The target was a RelE/ParE family toxin from a type II toxin-antitoxin system of Sphingomonas adhaesiva.

Target sequence: MYRDGLERHGVDQAEAYAAGFWETVAFLADFPRAARLRQEVDPPVRAHPYRSHLIVYEIEEDGIAILRIPHAREVWAAD

The site spanned helical residues around F27 and D30, the F31–A34 loop, and strands carrying R36, R46, H48 and P49. The binder was an antibody Fv, its heavy (HC) and light (LC) chains each numbered sequentially.

Starting design: VH: EVQLVQSGAEVKKPGESLKISCKGSGYTFTNSYIGWVRQMPGKGLEWMGFIYPEDSKTNYAPSFQGQVTISADKSISTAYLQWSSLKASDTAMYYCARQDVEEPYPYYDSWGQGTLVTVSS VL: DIQMTQSPSSLSASVGDRVTITCRASQSINDFLAWYQQKPGKAPKLLIYAASSLQSGVPSRFSGSGSGTDFTLTISSLQPEDFATYYCQQLHSYFYTFGQGTKVEIK

Folding the sequences together gives this model.
């Protein structure tokens, strides 16, 4: 019973994290110019935090192209 | 200089329709999101939603989805906020605000002067 | 959606006082936070963006700090023109939520 509750709780949190991530990606695909513009790189890219990660992407004709998703704890401070 | 100029105050009755405007000048209008913010008498600021005028794509706060329509006419650099049937609870000051898509961070750097909408019998 | 809680809801202060206003997000918004000043009958005015960056033309007595969930607006030496209501706003995701506001009144 106790172990089942912990396992179910962990699955529920993982599902919420994943749902929130895809909601954030959908937001960026819908409004790609709302996120931070990193002009210090060439070509410039957009970067948007989600929890402990940073979604780094470029704007394309029909949406976005995700380039990488690094861990965000210290990266935004170095920008 | 960047300016957002809103249409004048409105006095309406419940059930009437209304469309208020926000005209941008001094910048490329399609290089921004235009947001709408409600302030009920004596209350704080409430974010209603925004539009990207270039493609007319809209984003609404959940409590305003289906209650108002945000639109834009990029050919005249104007955004709109519209009600099909006003309620007394729509009495408020309405602001438009600009988010420049060329800035590194989102924020509202320019605001319209506000449009007071009064809905009473 | 992300809730923003400001504290205090109001305060009384004298000219020259150091004033601190806090804003807490219900989940991390990184540094996607702005501060606005509103005087009665006027539109809001941007003070601080990206949590700590001072908008052009805003006096240096205004400063912002914080990241993640806890943010602070500080007025180092309150001036007569600073008596107003202050709002934080998160711009991290779909719904750009405002805090409920903090009214700064003359003592």

All structures and binding effects were predicted by computer, not measured. Each candidate was built from and compared with the incumbent, the best design so far.

## Candidate 1

HC E102D shortened an acidic residue in CDR-H3 of the starting design, which had no reliable docked position. Predicted stability did not change. The placement stayed uncertain, and the substitution was dropped.

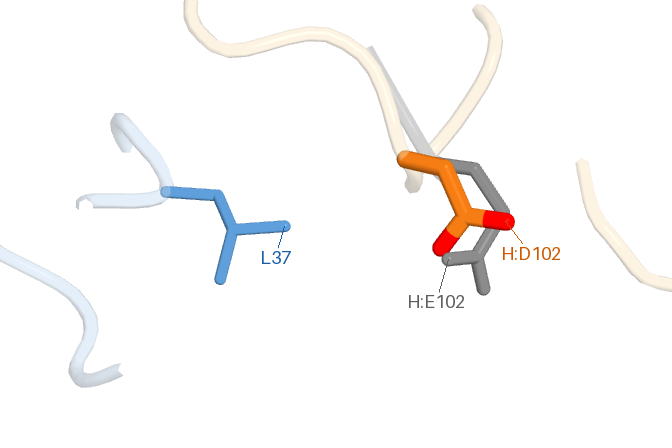
HC E102D with target L37; close-ups show old side chains in gray, new in orange and target residues in blue. Throughout, dashed lines are the polar contacts of just the one model drawn; the description keeps to bonds found in a majority of the models.

## Candidate 2

HC Y105E replaced a CDR-H3 tyrosine whose contacts were likewise unresolved. It was predicted to stabilize the complex and became the incumbent. E105 lay against target R36 and formed a salt bridge, suggesting that opposite charges helped anchor the loop.

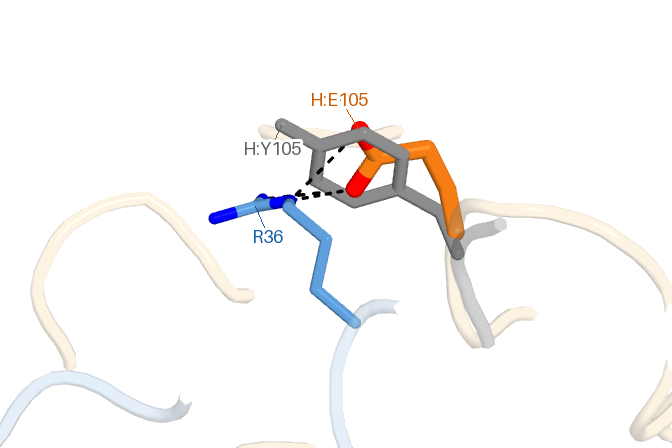
HC Y105E with target R36.

## Candidate 3

LC Y94L and Y96A removed two CDR-L3 rings. Y94 had touched target E23, A26, F27 and F31 and hydrogen-bonded to D30 and the helix backbone; Y96 only grazed F27 and A34. Predicted stability held level, and neither was kept. L94 met target E23, T24 and F27, while A96 made no lasting contact. New HC packing on target F27 and F31 may have offset the lost hydrogen bonds.

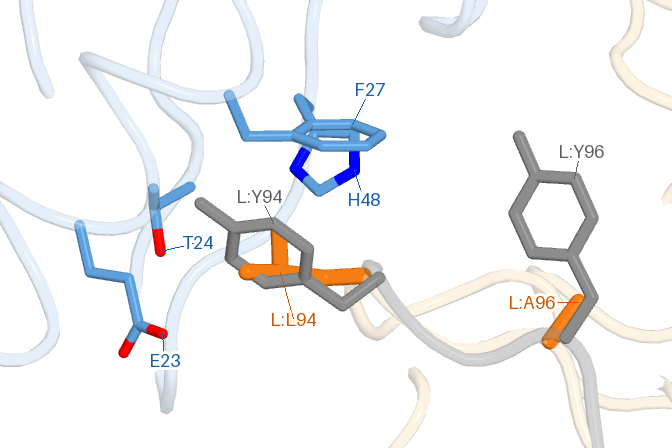
LC Y94L and Y96A with target E23, T24, F27 and H48, the old binder overlaid on the new pose.

## Candidate 4

HC F50K put a charge in CDR-H2 where phenylalanine had rested on target F31. The prediction was a strongly destabilized complex, with no reliable placement. Lysine probably suited this greasy contact poorly.

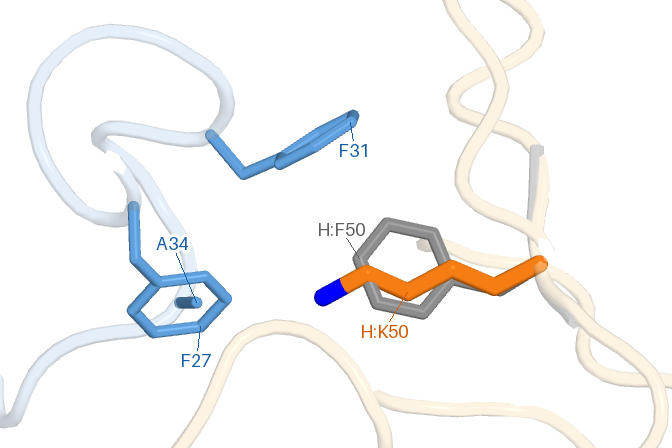
HC F50K overlaid on the earlier pose, with target F27, F31 and A34.

## Candidate 5

HC Y52P and K57P altered CDR-H2. Y52 had packed against and hydrogen-bonded to target R33; K57 had touched F31 and salt-bridged D30. Together they were predicted to destabilize the complex severely, leaving the docking uncertain. Lost polar contacts or proline's backbone constraints could have been responsible.

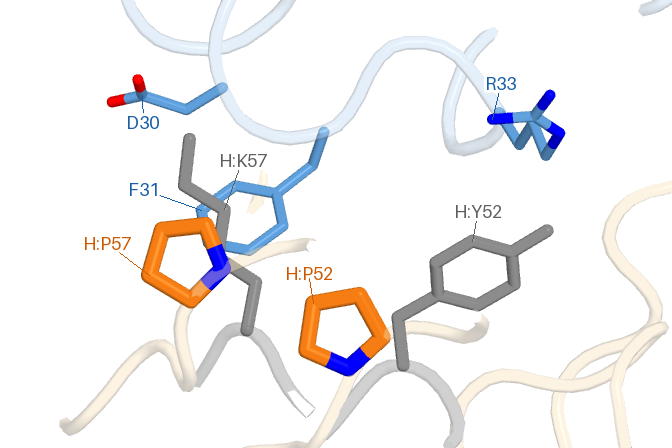
HC Y52P and K57P overlaid on the earlier pose, with target D30, F31 and R33.

## Candidate 6

HC Y33G removed a CDR-H1 ring that had packed against target F31, R33 and A34 and hydrogen-bonded to that loop's backbone. A large predicted destabilization followed, and no dependable binding position remained. Glycine presumably left the target loop unsupported.

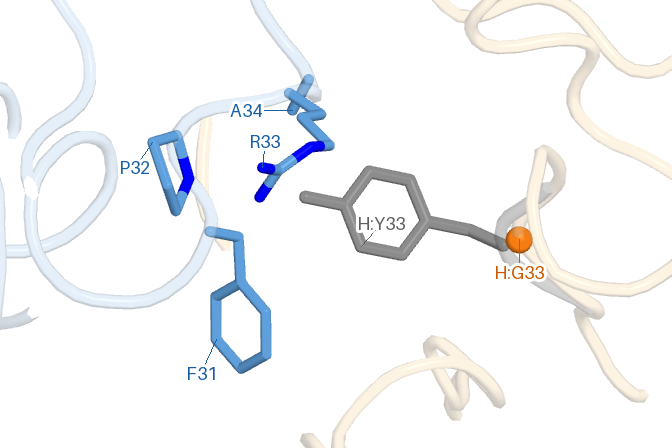
HC Y33G overlaid on the earlier pose, with target F31, P32, R33 and A34.

## Candidate 7

HC V101Y enlarged a CDR-H3 residue that had touched target R33 and hydrogen-bonded through its backbone to R46. This was predicted to destabilize the complex. Y101 still met R33 but lost the R46 bond, perhaps because its bulk displaced the backbone.

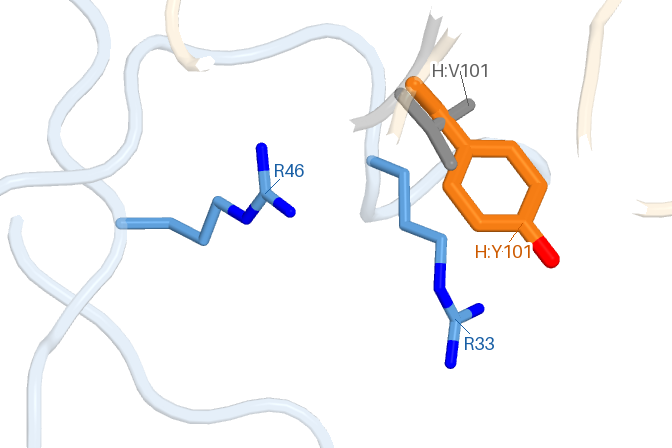
HC V101Y with target R33 and R46.

## Candidate 8

LC A50S changed a CDR-L2 residue that grazed target R36, while LC Y94R replaced the tyrosine hydrogen-bonded to target D30 and the helix backbone. The pair was predicted to stabilize the complex greatly and joined the incumbent. S50 still only brushed R36, whereas R94 packed against F27 and salt-bridged D30. That charge pairing was a plausible cause, though neither substitution was tested alone.

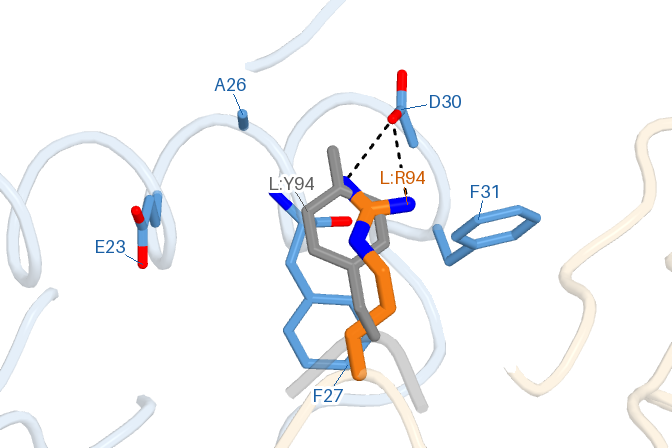
LC Y94R with target E23, A26, F27, D30 and F31.

## Candidate 9

HC Y33H changed the ring lying on the target's F31–A34 loop, and HC P106D replaced a CDR-H3 proline that skimmed A34. The complex was predicted to be about as stable, so the incumbent stayed. H33 touched only A34, D106 had no steady partner, and HC bonds to target L37 and R36 disappeared. The contacts did not explain this tolerance.

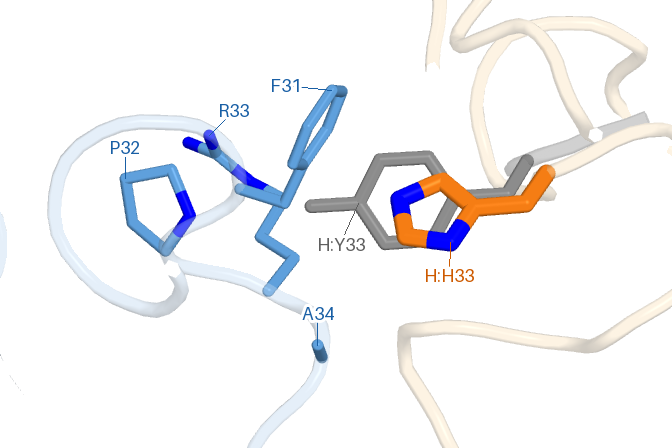
HC Y33H with target F31, P32, R33 and A34.

## Candidate 10

LC F32W enlarged a CDR-L1 ring resting on target R36, H48 and P49, while LC R94T replaced the arginine paired with target D30. The combination was predicted to destabilize the complex. W32 added contact with A35, but T94 kept only F27, and HC Y52 left target R33. The missing salt bridge or the bulkier ring may have been costly.

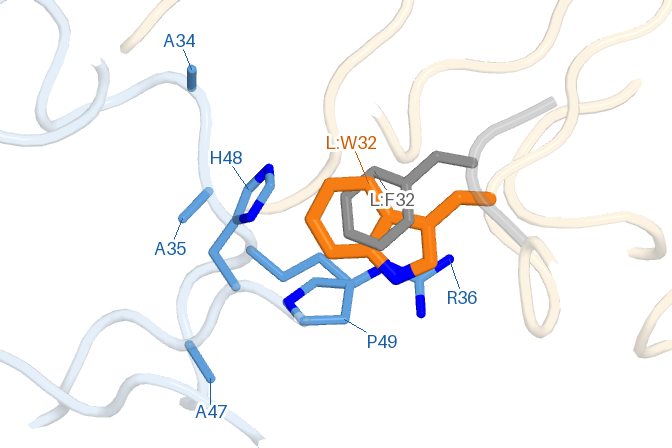
LC F32W with target A34, A35, R36, A47, H48 and P49.

## Candidate 11

HC P104E changed a CDR-H3 residue whose backbone bonded to that of target L37. LC H92T changed a CDR-L3 residue hydrogen-bonded to target H48 and P49. Destabilization was predicted. E104 kept its bond and touched target Q39 but approached E40, possibly causing repulsion. T92 kept the H48 bond but merely packed against P49, another possible cost.

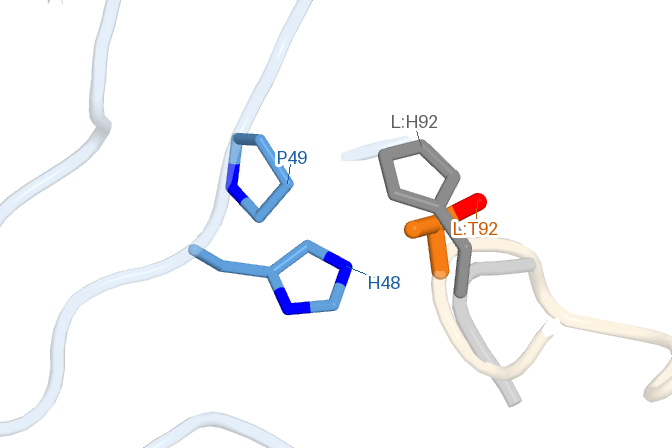
LC H92T with target H48 and P49.

## Candidate 12

HC P104Q replaced the proline bonded to target L37, and LC F32M replaced the ring on target R36, H48 and P49. Predicted to stabilize the complex, both entered the incumbent. Q104 preserved the backbone bond without adding charge, and M32 touched only H48 and P49. New hydrogen bonds joined LC S50 to target R36, LC N30 to R51 and HC K57 to D30. Flexible methionine may have let neighbors settle, but the two effects were not separated.

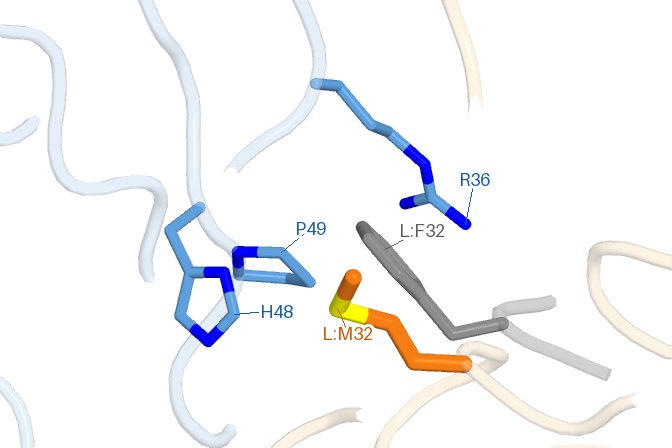
LC F32M with target R36, H48 and P49.

## Candidate 13

HC N59I changed a CDR-H2 residue touching target F31. LC R94H replaced the arginine that salt-bridged target D30, packed against F27 and now bonded to A26's backbone. The pair was predicted to destabilize the complex. I59 added contact with F27 and H94 met E23 and F27, but the salt bridge and HC K57's bond to D30's backbone vanished. Extra packing apparently could not compensate.

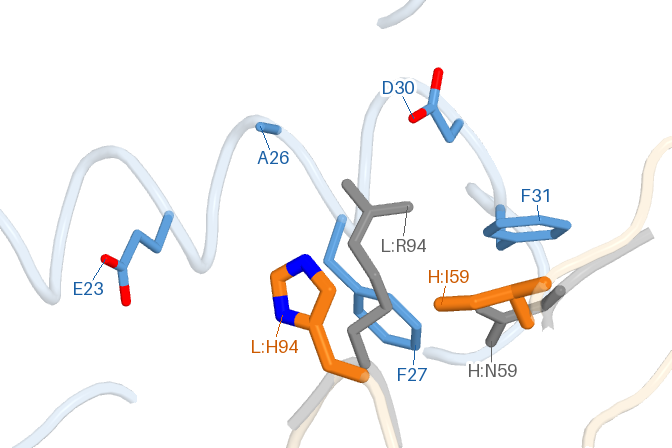
LC R94H and HC N59I with target E23, A26, F27, D30 and F31.

## Candidate 14

LC H92R replaced the histidine against target H48 and P49, and LC R94Y returned D30's salt-bridge partner to tyrosine. The complex was predicted to be sharply destabilized. R92 kept the H48 bond and reached target T24 but left P49; Y94 bonded to D30 and the helix backbone without pairing charges. Both losses probably contributed.

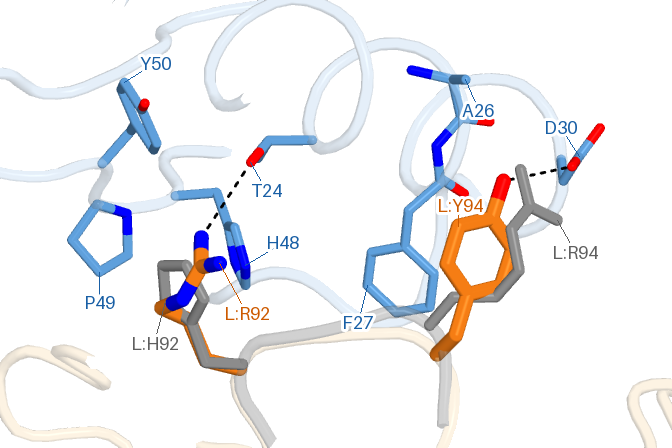
LC H92R and R94Y with target T24, A26, F27, D30, H48, P49 and Y50.

## Candidate 15

HC V101I slightly enlarged the valine contacting target R33 and R46. It made no real difference to predicted stability and was not kept. Isoleucine preserved both contacts, suggesting room for a compact, branched side chain.

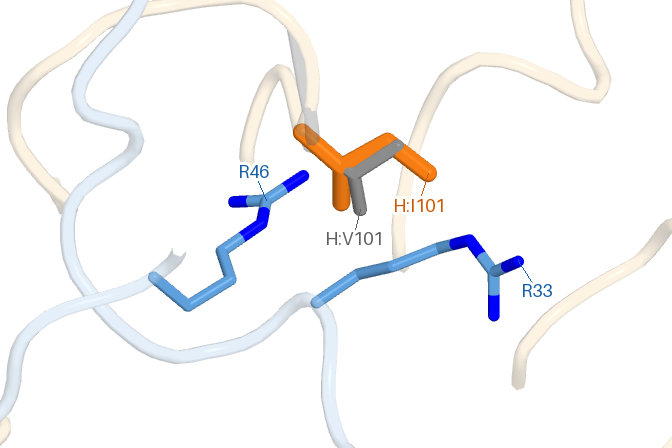
HC V101I with target R33 and R46.

## Candidate 16

LC S28N lengthened a CDR-L1 residue that just reached target R51. Predicted stability was essentially unchanged, and the incumbent stood. N28 packed against R51, a contact perhaps too peripheral to matter.

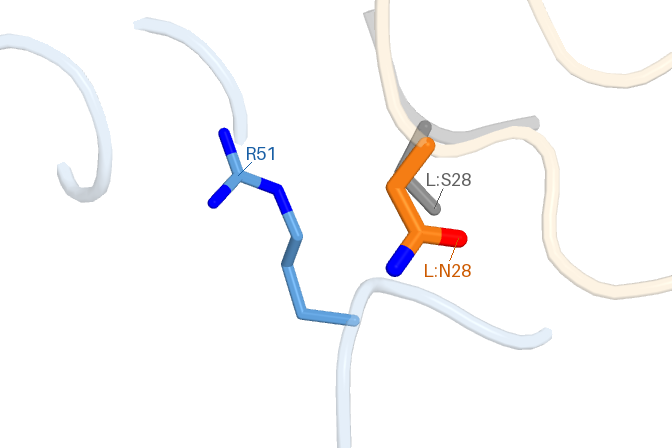
LC S28N with target R51.

## What the predictions favored

Candidate 12 was best overall, carrying HC P104Q and Y105E with LC F32M, A50S and Y94R. Its modelled interface was confident, and the complex was predicted to be far more stable than at the start.

Final design: VH: EVQLVQSGAEVKKPGESLKISCKGSGYTFTNSYIGWVRQMPGKGLEWMGFIYPEDSKTNYAPSFQGQVTISADKSISTAYLQWSSLKASDTAMYYCARQDVEEQEPYYDSWGQGTLVTVSS VL: DIQMTQSPSSLSASVGDRVTITCRASQSINDMLAWYQQKPGKAPKLLIYSASSLQSGVPSRFSGSGSGTDFTLTISSLQPEDFATYYCQQLHSRFYTFGQGTKVEIK

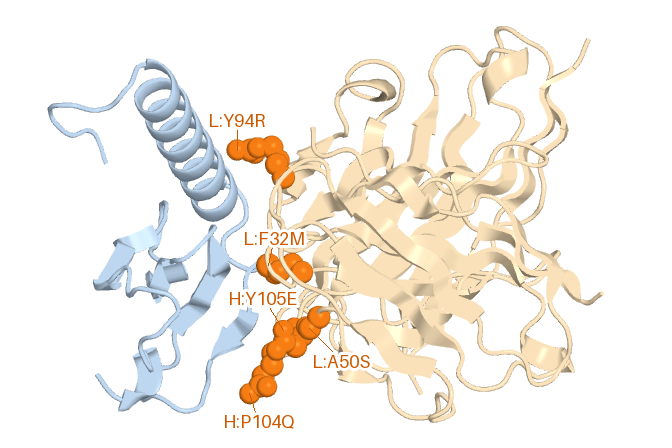
The final complex, target pale blue and binder pale orange, with side chains changed from the start as orange spheres.

The predictions favored complementary charges: acidic HC E105 and LC D31 against target R36, and basic LC R94 and HC K57 against target D30. The target's F31–A34 loop suited rings at HC 33, 50 and 52, with histidine tolerated at 33 in one pairing. Compact valine or isoleucine at HC 101 preserved the bond to target R46. Neutral HC Q104 held target L37's backbone, while LC M32 and H92 covered target H48 and P49.

The predictions argued against glycine at HC 33, lysine at HC 50, tyrosine at HC 101 and paired prolines in CDR-H2. Less certainly, since those substitutions came in pairs, they disfavored replacing LC R94 or H92, enlarging LC 32, or placing an acid near target E40.